# Notebook: a nanobody against a bacterial DUF1801 domain-containing protein

The target is a DUF1801 domain-containing protein from Bacteria, and the binder is a nanobody; residues are numbered sequentially along each chain as shown.

Target sequence: MTDNQKTDVDAFLRDTQLVSPENHALIIAIRDMFRKADASFGETIKYGGLVFMSGKDLVGGIFVYRKHLSIEFSVGAGFADPDGFLEGKGKHRRHLKIRTMADLEAKKVATYIAQTVPETGAP

Starting binder sequence: QVQLQESGGGLVQAGGSLRLSCAASGSTDNIRSMGWYRQAPGKEREFVAAIYWLGQTEYADSVKGRFTISRDNAKNTVYLQMNSLKPEDTAVYYCAVKPGEDDPVYYWGQGTQVTVSS

Backbone model:
Amino acid sequence: MTDNQKTDVDAFLRDTQLVSPENHALIIAIRDMFRKADASFGETIKYGGLVFMSGKDLVGGIFVYRKHLSIEFSVGAGFADPDGFLEGKGKHRRHLKIRTMADLEAKKVATYIAQTVPETGAP
Amino acid sequence: QVQLQESGGGLVQAGGSLRLSCAASGSTDNIRSMGWYRQAPGKEREFVAAIYWLGQTEYADSVKGRFTISRDNAKNTVYLQMNSLKPEDTAVYYCAVKPGEDDPVYYWGQGTQVTVSS
Repeated sequence: MTDNQKTDVDAFLRDTQLVSPENHALIIAIRDMFRKADASFGETIKYGGLVFMSGKDLVGGIFVYRKHLSIEFSVGAGFADPDGFLEGKGKHRRHLKIRTMADLEAKKVATYIAQTVPETGAP
Repeated sequence: QVQLQESGGGLVQAGGSLRLSCAASGSTDNIRSMGWYRQAPGKEREFVAAIYWLGQTEYADSVKGRFTISRDNAKNTVYLQMNSLKPEDTAVYYCAVKPGEDDPVYYWGQGTQVTVSS
């Protein structure tokens, strides 16, 4: 992550805190899950959200809508999804809709984020 | 579905300004971004500007520094302030909505003509 990309992420999070403390808290919690899954993920701001990079590949991102937040996974169609929490109609992309902090545990968000790391075999 | 209504187009002399408006109605809860595209005769429709729900903005290089996109407090109306207009900015301007992850198709307004005379 370059100094400009770090500055962009810091500014995005600071602005989000001012505009929507609730979404800021969700973004921080989800970001920590990505960092725990792979400390080498790059971070940058794209498409109005915080995205995570494995090298040049965008592996996932956090995007805010009017009444919910989505965690998108670039290759989520290949994830194990025994509870059927993943949504999406695309060839590769899937997402989780998050409305509250409690949804992070209820939808097992950490287990999906773990699947963004190749060779983990997660969950 | 989302319905979009543009207004504010017209004829203006080079160097002048116009402000376009776009009001969104219908199923607006899942909008990721709202923005503007434009299409000149004989050209493909091109990106102009977008604003995302948390307020981040994007601009085409050709309009950066001259155009400003903004959104009202209810976040159902977006504006495009166009300053320092050039004849090259002459086009039909379309409001566009990128809906949420469940609907991959952009919604488009009917377009509003902007004509910049020299």

Every structure and every binding outcome below is computed from a model's view of the interface; none has been measured.

## Round 1: Y52R + L54T

Both mutations fall in CDR2 of the starting design, the first running best. Binder Y52 lies against target Y47 and G48, and binder L54 rests on F12 and V64. The pair swaps an aromatic ring for a positive charge and a greasy side chain for a small polar one.

The binder bearing Y52R + L54T is predicted to engage the target far less tightly than the running best does. The model cannot place it with confidence, so the new contacts cannot be read. Losing two nonpolar surfaces at once may be the trouble, but the pair does not show which change matters more. The start remains the running best.

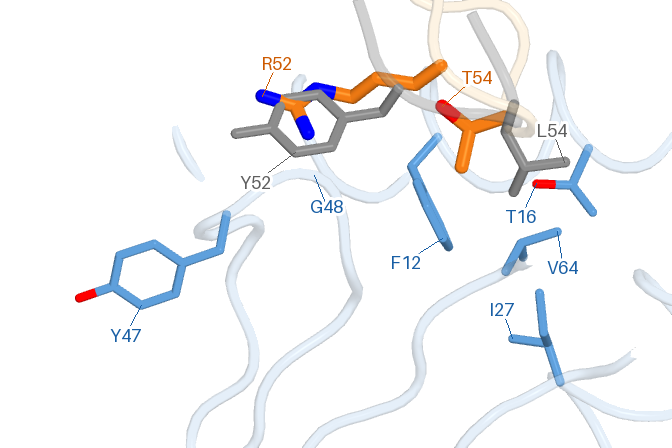
Close-up of Y52R + L54T, old side chains gray and new ones orange, with target residues F12, T16, I27, Y47, G48 and V64 in blue. These views use one predicted model apiece and draw its polar contacts as dashes; the text counts only contacts that most of the models share.

## Round 2: Q56W

Q56 sits in CDR2, where its side chain rests on target G48. The mutation replaces a polar amide with a large aromatic ring.

Computed for Q56W: tighter binding to the target. W56 now covers A11, F12 and I45, while neighboring L54 gives up its contact with F12. The likely reason is that a broad nonpolar ring suits this greasy patch better than glutamine does. Q56W is carried forward.

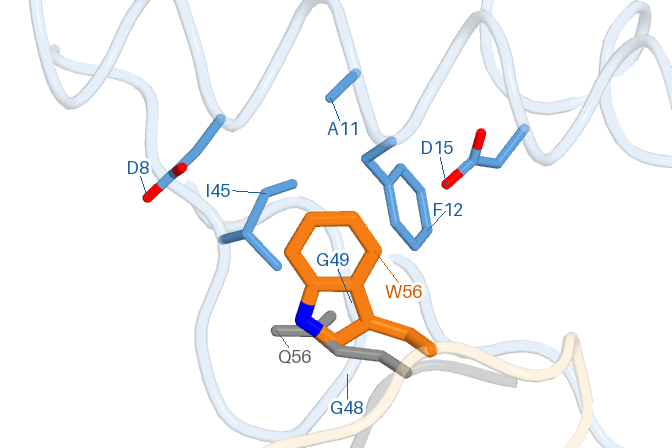
Close-up of Q56W, with target residues D8, A11, F12, D15, I45, G48 and G49.

## Round 3: R32N + P104L

R32, in CDR1, lies against target F63 and Y65, hydrogen-bonds to Y65 and forms a salt bridge with E72. P104, in CDR3, has no steady contact with the target. The mutations shorten and neutralize the first residue and make the second more flexible.

In terms of binding the target, R32N + P104L presumably makes the binder inferior to the running best. N32 hydrogen-bonds to the backbone of V64 and still rests on Y65, L104 only grazes R93, and L54 regains F12. The lost salt bridge to E72 may contribute, but the two mutations are not separated here. The running best stays as it was.

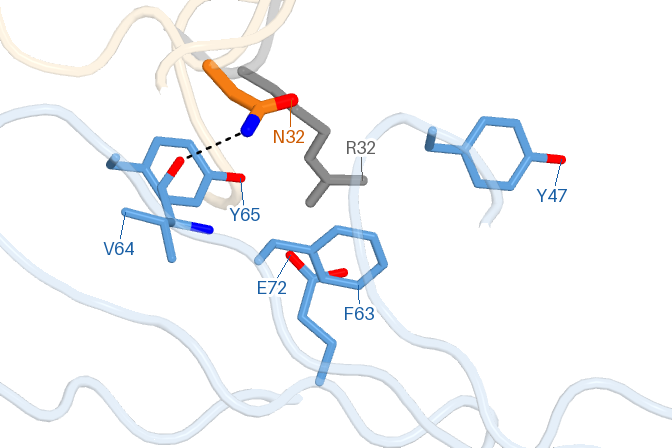
Close-up of R32N, with target residues Y47, F63, V64, Y65 and E72.

## Round 4: N30H

N30 is a CDR1 residue with only light contact to target Y65, H68 and K97. Histidine brings a ring in place of the amide.

The N30H variant is predicted to bind the target worse. H30 keeps only a slight touch on Y65, losing H68 and K97. Those contacts were faint to begin with, so they explain the drop only in part. N30 stays.

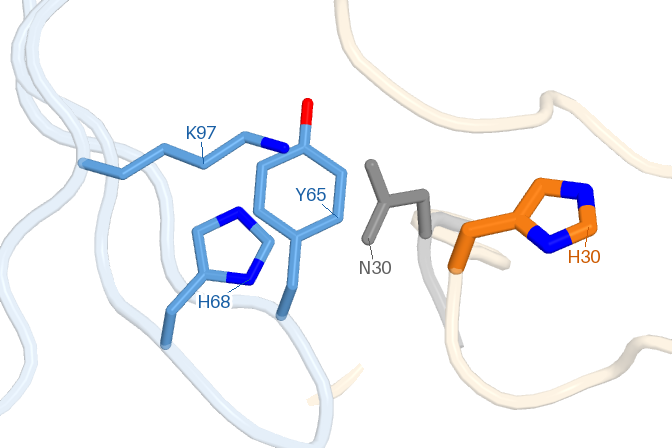
Close-up of N30H, with target residues Y65, H68 and K97.

## Round 5: T28I + V105T

T28, in CDR1, brushes target R66, and V105, in CDR3, has no steady contact. One mutation makes a polar residue greasy; the other does the reverse.

The binder bearing T28I + V105T is predicted to engage the target about as tightly as the running best does. I28 still just brushes R66, and T105 still finds no partner. With so little contact before or after, a level result is unsurprising. Neither mutation is carried forward.

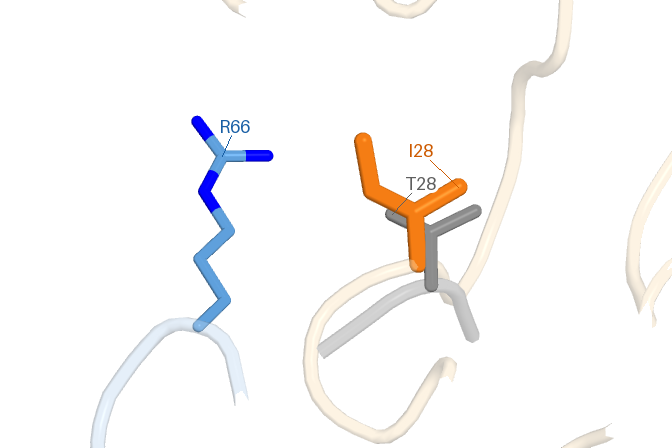
Close-up of T28I, with target residue R66.

## Round 6: G100S + E101P

Both residues are in CDR3. G100 lightly meets target Y65. E101 lies against Y65, S70 and H95 and hydrogen-bonds to H68 and S70. Proline removes the acidic side chain altogether.

Computed for G100S + E101P: much weaker binding to the target. S100 has no steady contact, and P101 offers only a backbone hydrogen bond to R93. Proline cannot replace the hydrogen bonds made by glutamate, which probably hurts, though the share owed to G100S is unknown. The running best is unchanged.

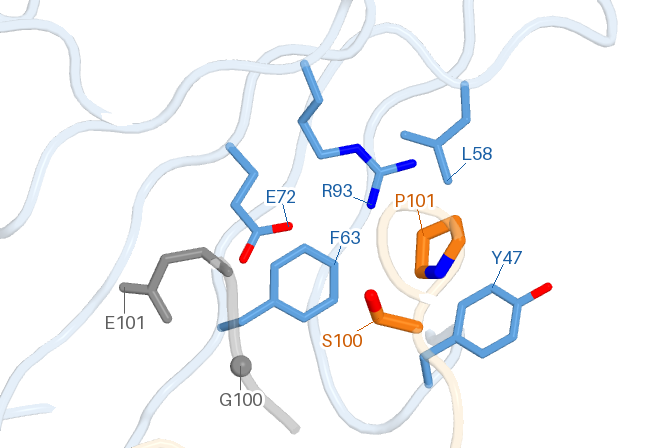
Close-up of G100S + E101P, the old binder laid onto the new pose, with target residues Y47, L58, F63, E72 and R93.

## Round 7: E101Q + D102Y

Here E101, with the contacts just described, becomes its neutral counterpart. Its CDR3 neighbor D102, which only skims target H95, becomes an aromatic residue.

In terms of binding the target, E101Q + D102Y presumably makes the binder inferior to the running best. Q101 moves to Y47 and F63 and hydrogen-bonds to E72, while Y102 rests on Y47, E72 and R93. Binder R32 loses its salt bridge with E72. New contacts do not make up for the rearrangement, and the pair leaves the blame undivided. Both original acids stay.

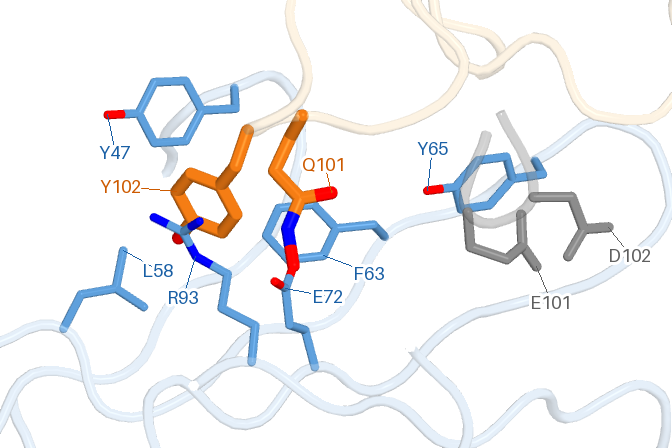
Close-up of E101Q + D102Y, the old binder laid onto the new pose, with target residues Y47, L58, F63, Y65, E72 and R93.

## Round 8: N30Q + R32M

Two CDR1 positions return. N30 lightly meets target Y65, H68 and K97; R32 covers F63 and Y65, hydrogen-bonds to Y65 and pairs with E72. Glutamine lengthens the amide, and methionine removes the positive charge.

The N30Q + R32M variant is predicted to bind the target far worse. Q30 touches the same residues as before. M32 rests on Y47, F63 and Y65 but has neither the hydrogen bond nor the salt bridge, and binder D29 loses its salt bridge with R66. Methionine's lack of polar pairing is a plausible factor, not an isolated one. The running best holds.

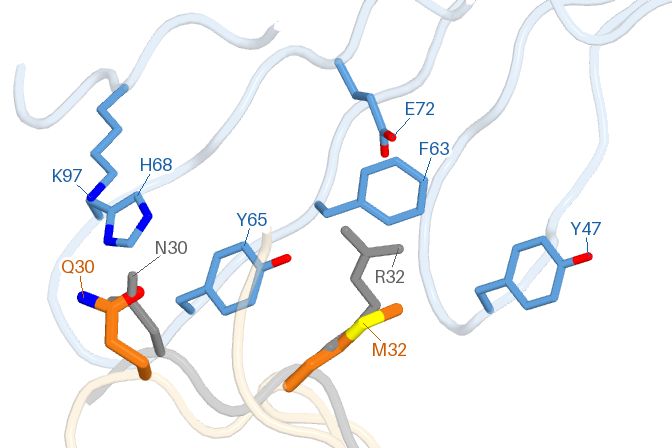
Close-up of N30Q + R32M, with target residues Y47, F63, Y65, H68, E72 and K97.

## Round 9: T28I

This round tests T28I without V105T. T28 still only brushes target R66.

The binder bearing T28I is predicted to engage the target about as tightly as the running best does. I28 brushes R66 just as threonine does. A side chain with so slight a role can apparently change polarity at little cost in this background. T28 is kept.

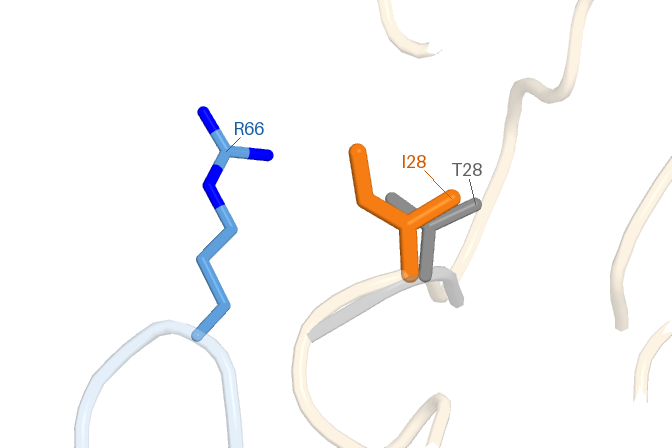
Close-up of T28I, with target residue R66.

## Round 10: E101S

E101 is changed alone this time. Its long acidic side chain, set against target Y65, S70 and H95 and hydrogen-bonded to H68 and S70, gives way to a short neutral one.

Computed for E101S: weaker binding to the target. S101 hydrogen-bonds to E72 and loses all the earlier contacts, although L54 regains F12. Serine is probably too short, and lacks the charge, to do glutamate's work here. E101 stays.

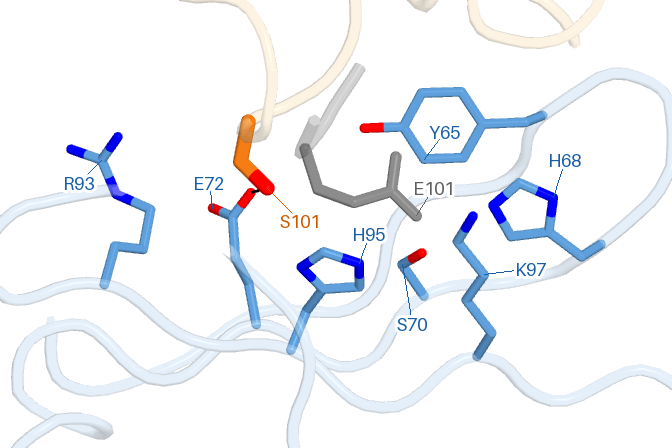
Close-up of E101S, with target residues Y65, H68, S70, E72, R93, H95 and K97.

## Round 11: W56Y + V105T

W56, the CDR2 residue gained in round 2, covers target A11, F12 and I45. It becomes a smaller aromatic residue, while V105, without steady contact, again becomes threonine.

In terms of binding the target, W56Y + V105T presumably makes the binder inferior to the running best. Y56 rests on I45 and G48 but leaves A11 and F12; L54 picks up F12, and T105 has no steady contact. Tyrosine's smaller, more polar ring probably fills the patch less well. V105T was neutral alongside T28I, which points toward W56Y without proving it. W56 remains.

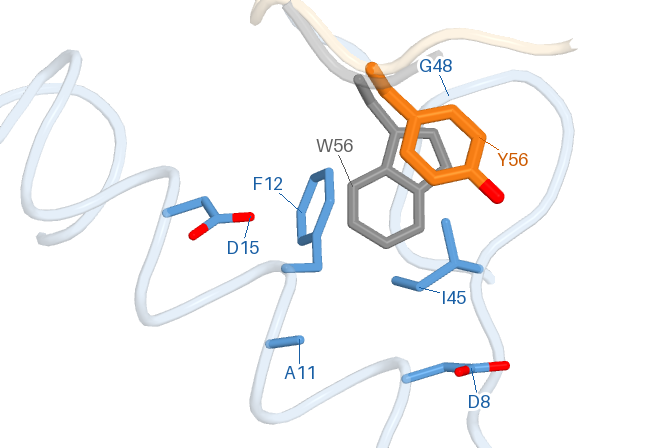
Close-up of W56Y, with target residues D8, A11, F12, D15, I45 and G48.

## Round 12: D29G

D29, in CDR1, forms salt bridges with target R66 and K67 and lies against K67. Glycine removes the side chain entirely.

The D29G variant is predicted to bind the target far worse. G29 only grazes R66, and binder R32 trades its contacts with Y65 and E72 for a hydrogen bond to the backbone of Y47. Losing a negative charge beside two positive target residues is the likely cause. D29 stays.

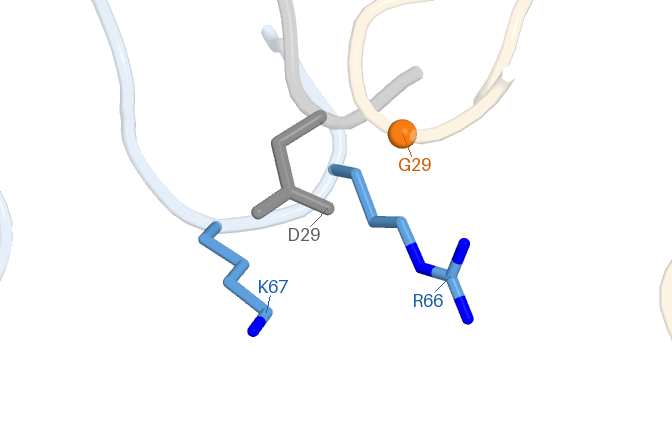
Close-up of D29G, with target residues R66 and K67.

## Round 13: L54F

L54, in CDR2, now rests on target T16 and V64. Phenylalanine is also nonpolar, but bulkier.

The binder bearing L54F is predicted to engage the target far less tightly than the running best does. F54 reaches F12, V19 and V64, yet D29 loses its salt bridges with R66 and K67, and binder R71 comes near the like-charged R66. The extra bulk may disturb the neighboring contacts more than it helps locally. L54 is retained.

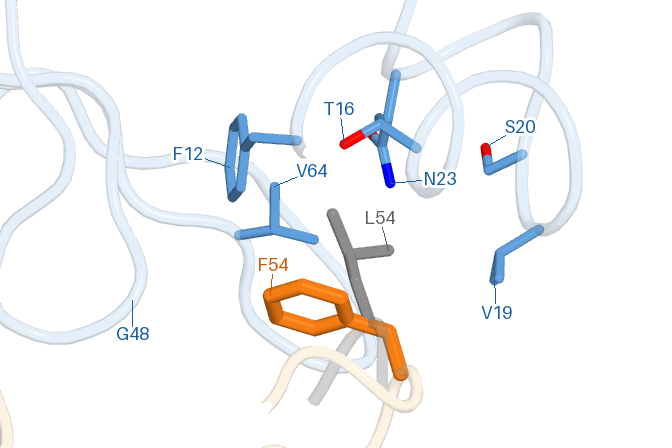
Close-up of L54F, with target residues F12, T16, V19, S20, N23, G48 and V64.

## Round 14: W53Y

W53, also in CDR2, covers target V64, Y65 and R66. Tyrosine keeps an aromatic ring but makes it smaller.

Computed for W53Y: essentially unaltered binding to the target. Y53 covers the same three residues, though binder N76 loses its hydrogen bond to R66. An aromatic ring of either size seems to serve here. W53 is kept.

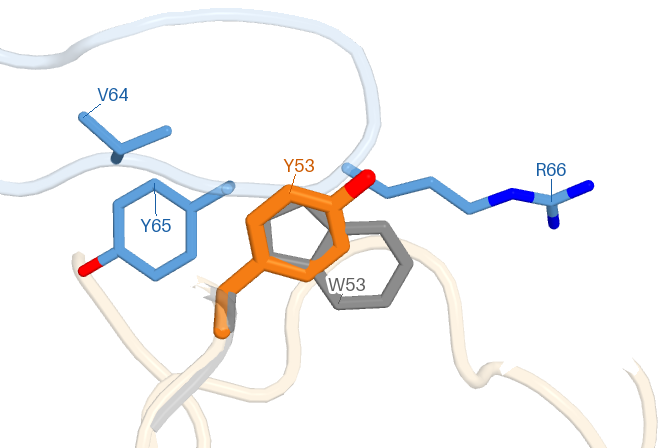
Close-up of W53Y, with target residues V64, Y65 and R66.

## Round 15: L54G + P99L

L54 rests on target T16 and V64, and glycine strips that side chain away. P99, in CDR3, has no steady contact and becomes leucine.

In terms of binding the target, L54G + P99L presumably makes the binder superior to the running best. G54 lightly meets D15, T16, V19 and V64, while L99 still has no steady contact. T28 gains a hydrogen bond to R66 and the D102 backbone gains one to R93, though D29 loses its salt bridge with R66. Less bulk at 54 may let the surroundings settle, but the pair must share the credit. Both mutations are carried forward.

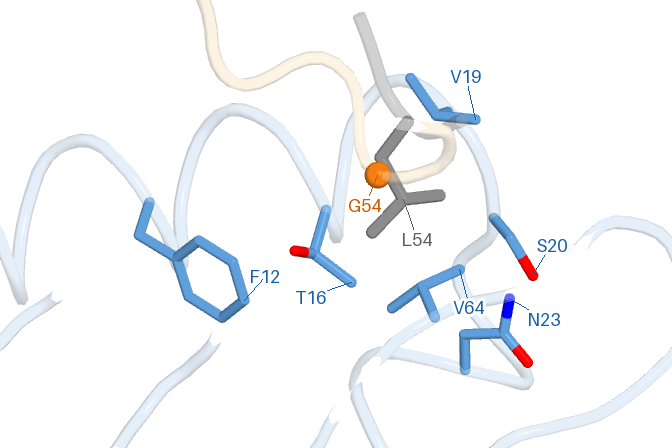
Close-up of L54G, with target residues F12, T16, V19, S20, N23 and V64.

## Round 16: D29W

In the new running best, D29 makes only light contact with target Y65, R66, K67 and H68. Tryptophan replaces its small acid with a large neutral ring.

The D29W variant is predicted to bind the target far worse. W29 just grazes R66, and T28 loses its hydrogen bond there. The lost negative charge near R66 and K67 fits the result, although the light contacts beforehand do not account for its size. D29 stays.

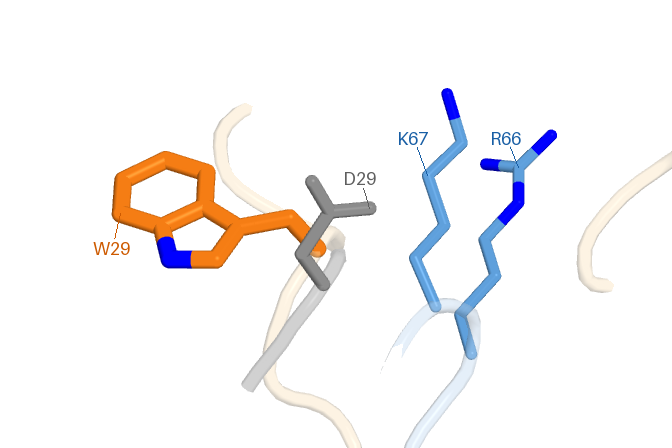
Close-up of D29W, with target residues R66 and K67.

## Round 17: R32N

R32N returns without P104L and in a changed background. R32 still covers target F63 and Y65, hydrogen-bonds to Y65 and pairs with E72, but it now also sits near the like-charged R93.

The binder bearing R32N is predicted to engage the target more tightly than the running best does. N32 hydrogen-bonds to the backbone of V64 and rests on Y65. D29 regains its salt bridge with R66, and the backbones of D29 and I31 bond with those of K67 and R66. E101 loses its salt bridge with K97. Relief from the charge clash with R93 may help. R32N is carried forward.

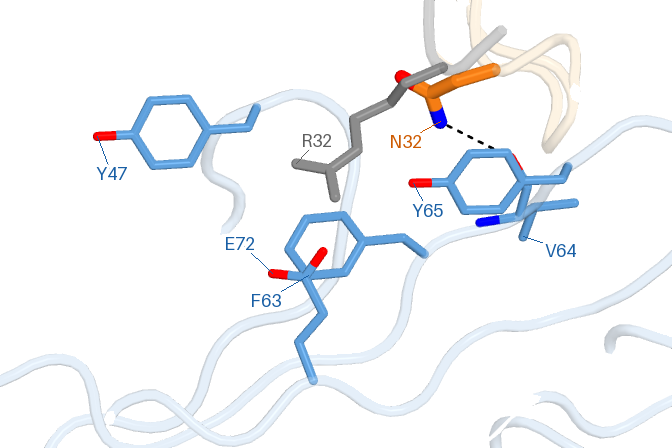
Close-up of R32N, with target residues Y47, F63, V64, Y65 and E72.

## Round 18: I31Y

I31, in CDR1, meets the target through a backbone-to-backbone hydrogen bond with R66. Tyrosine adds a larger, more polar side chain.

Computed for I31Y: much weaker binding to the target. Y31 keeps the backbone bond, but D29 loses its own with K67, N76 no longer rests on R66, and E101 loses its hydrogen bond to S70. The larger side chain may upset its neighbors; the contacts alone do not settle it. I31 stays.

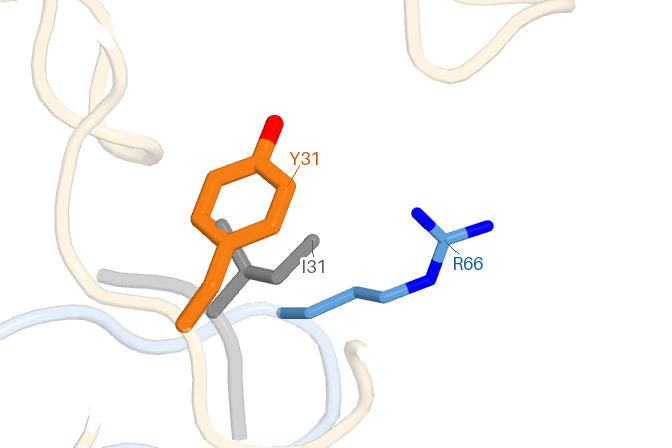
Close-up of I31Y, with target residue R66.

## The final design

The overall best is the round 17 design, carrying Q56W, L54G, P99L and R32N. It is predicted to bind far better than the start.

Final binder sequence: QVQLQESGGGLVQAGGSLRLSCAASGSTDNINSMGWYRQAPGKEREFVAAIYWGGWTEYADSVKGRFTISRDNAKNTVYLQMNSLKPEDTAVYYCAVKLGEDDPVYYWGQGTQVTVSS

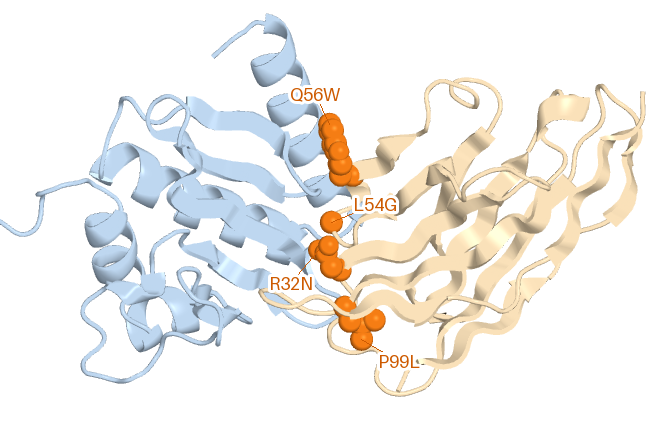
The whole final complex, target pale blue and binder pale orange, with the side chains that differ from the start as orange spheres.

## What this target wants from a binder

The predictions favor a large aromatic side chain at binder position 56, over target A11, F12 and I45. Tryptophan outdoes glutamine there, and probably tyrosine. Position 53 accepts tryptophan or tyrosine against V64, Y65 and R66.

Position 29 favors aspartate beside the positive R66 and K67; glycine and tryptophan both fare far worse. Position 101 favors glutamate, which reaches H68 and S70. Serine alone weakens the prediction, and the glutamine and proline pairs also fall short.

Bulk is best avoided at position 54, where phenylalanine does badly and glycine appears in a winning pair, and at position 31, where tyrosine does badly. Position 32 depends on context: asparagine helps in the later background, but not earlier alongside P104L. Position 28 tolerates isoleucine in the earlier background, before its threonine gains a hydrogen bond to R66. The roles of P99L and Y52R remain open, since neither was tried alone.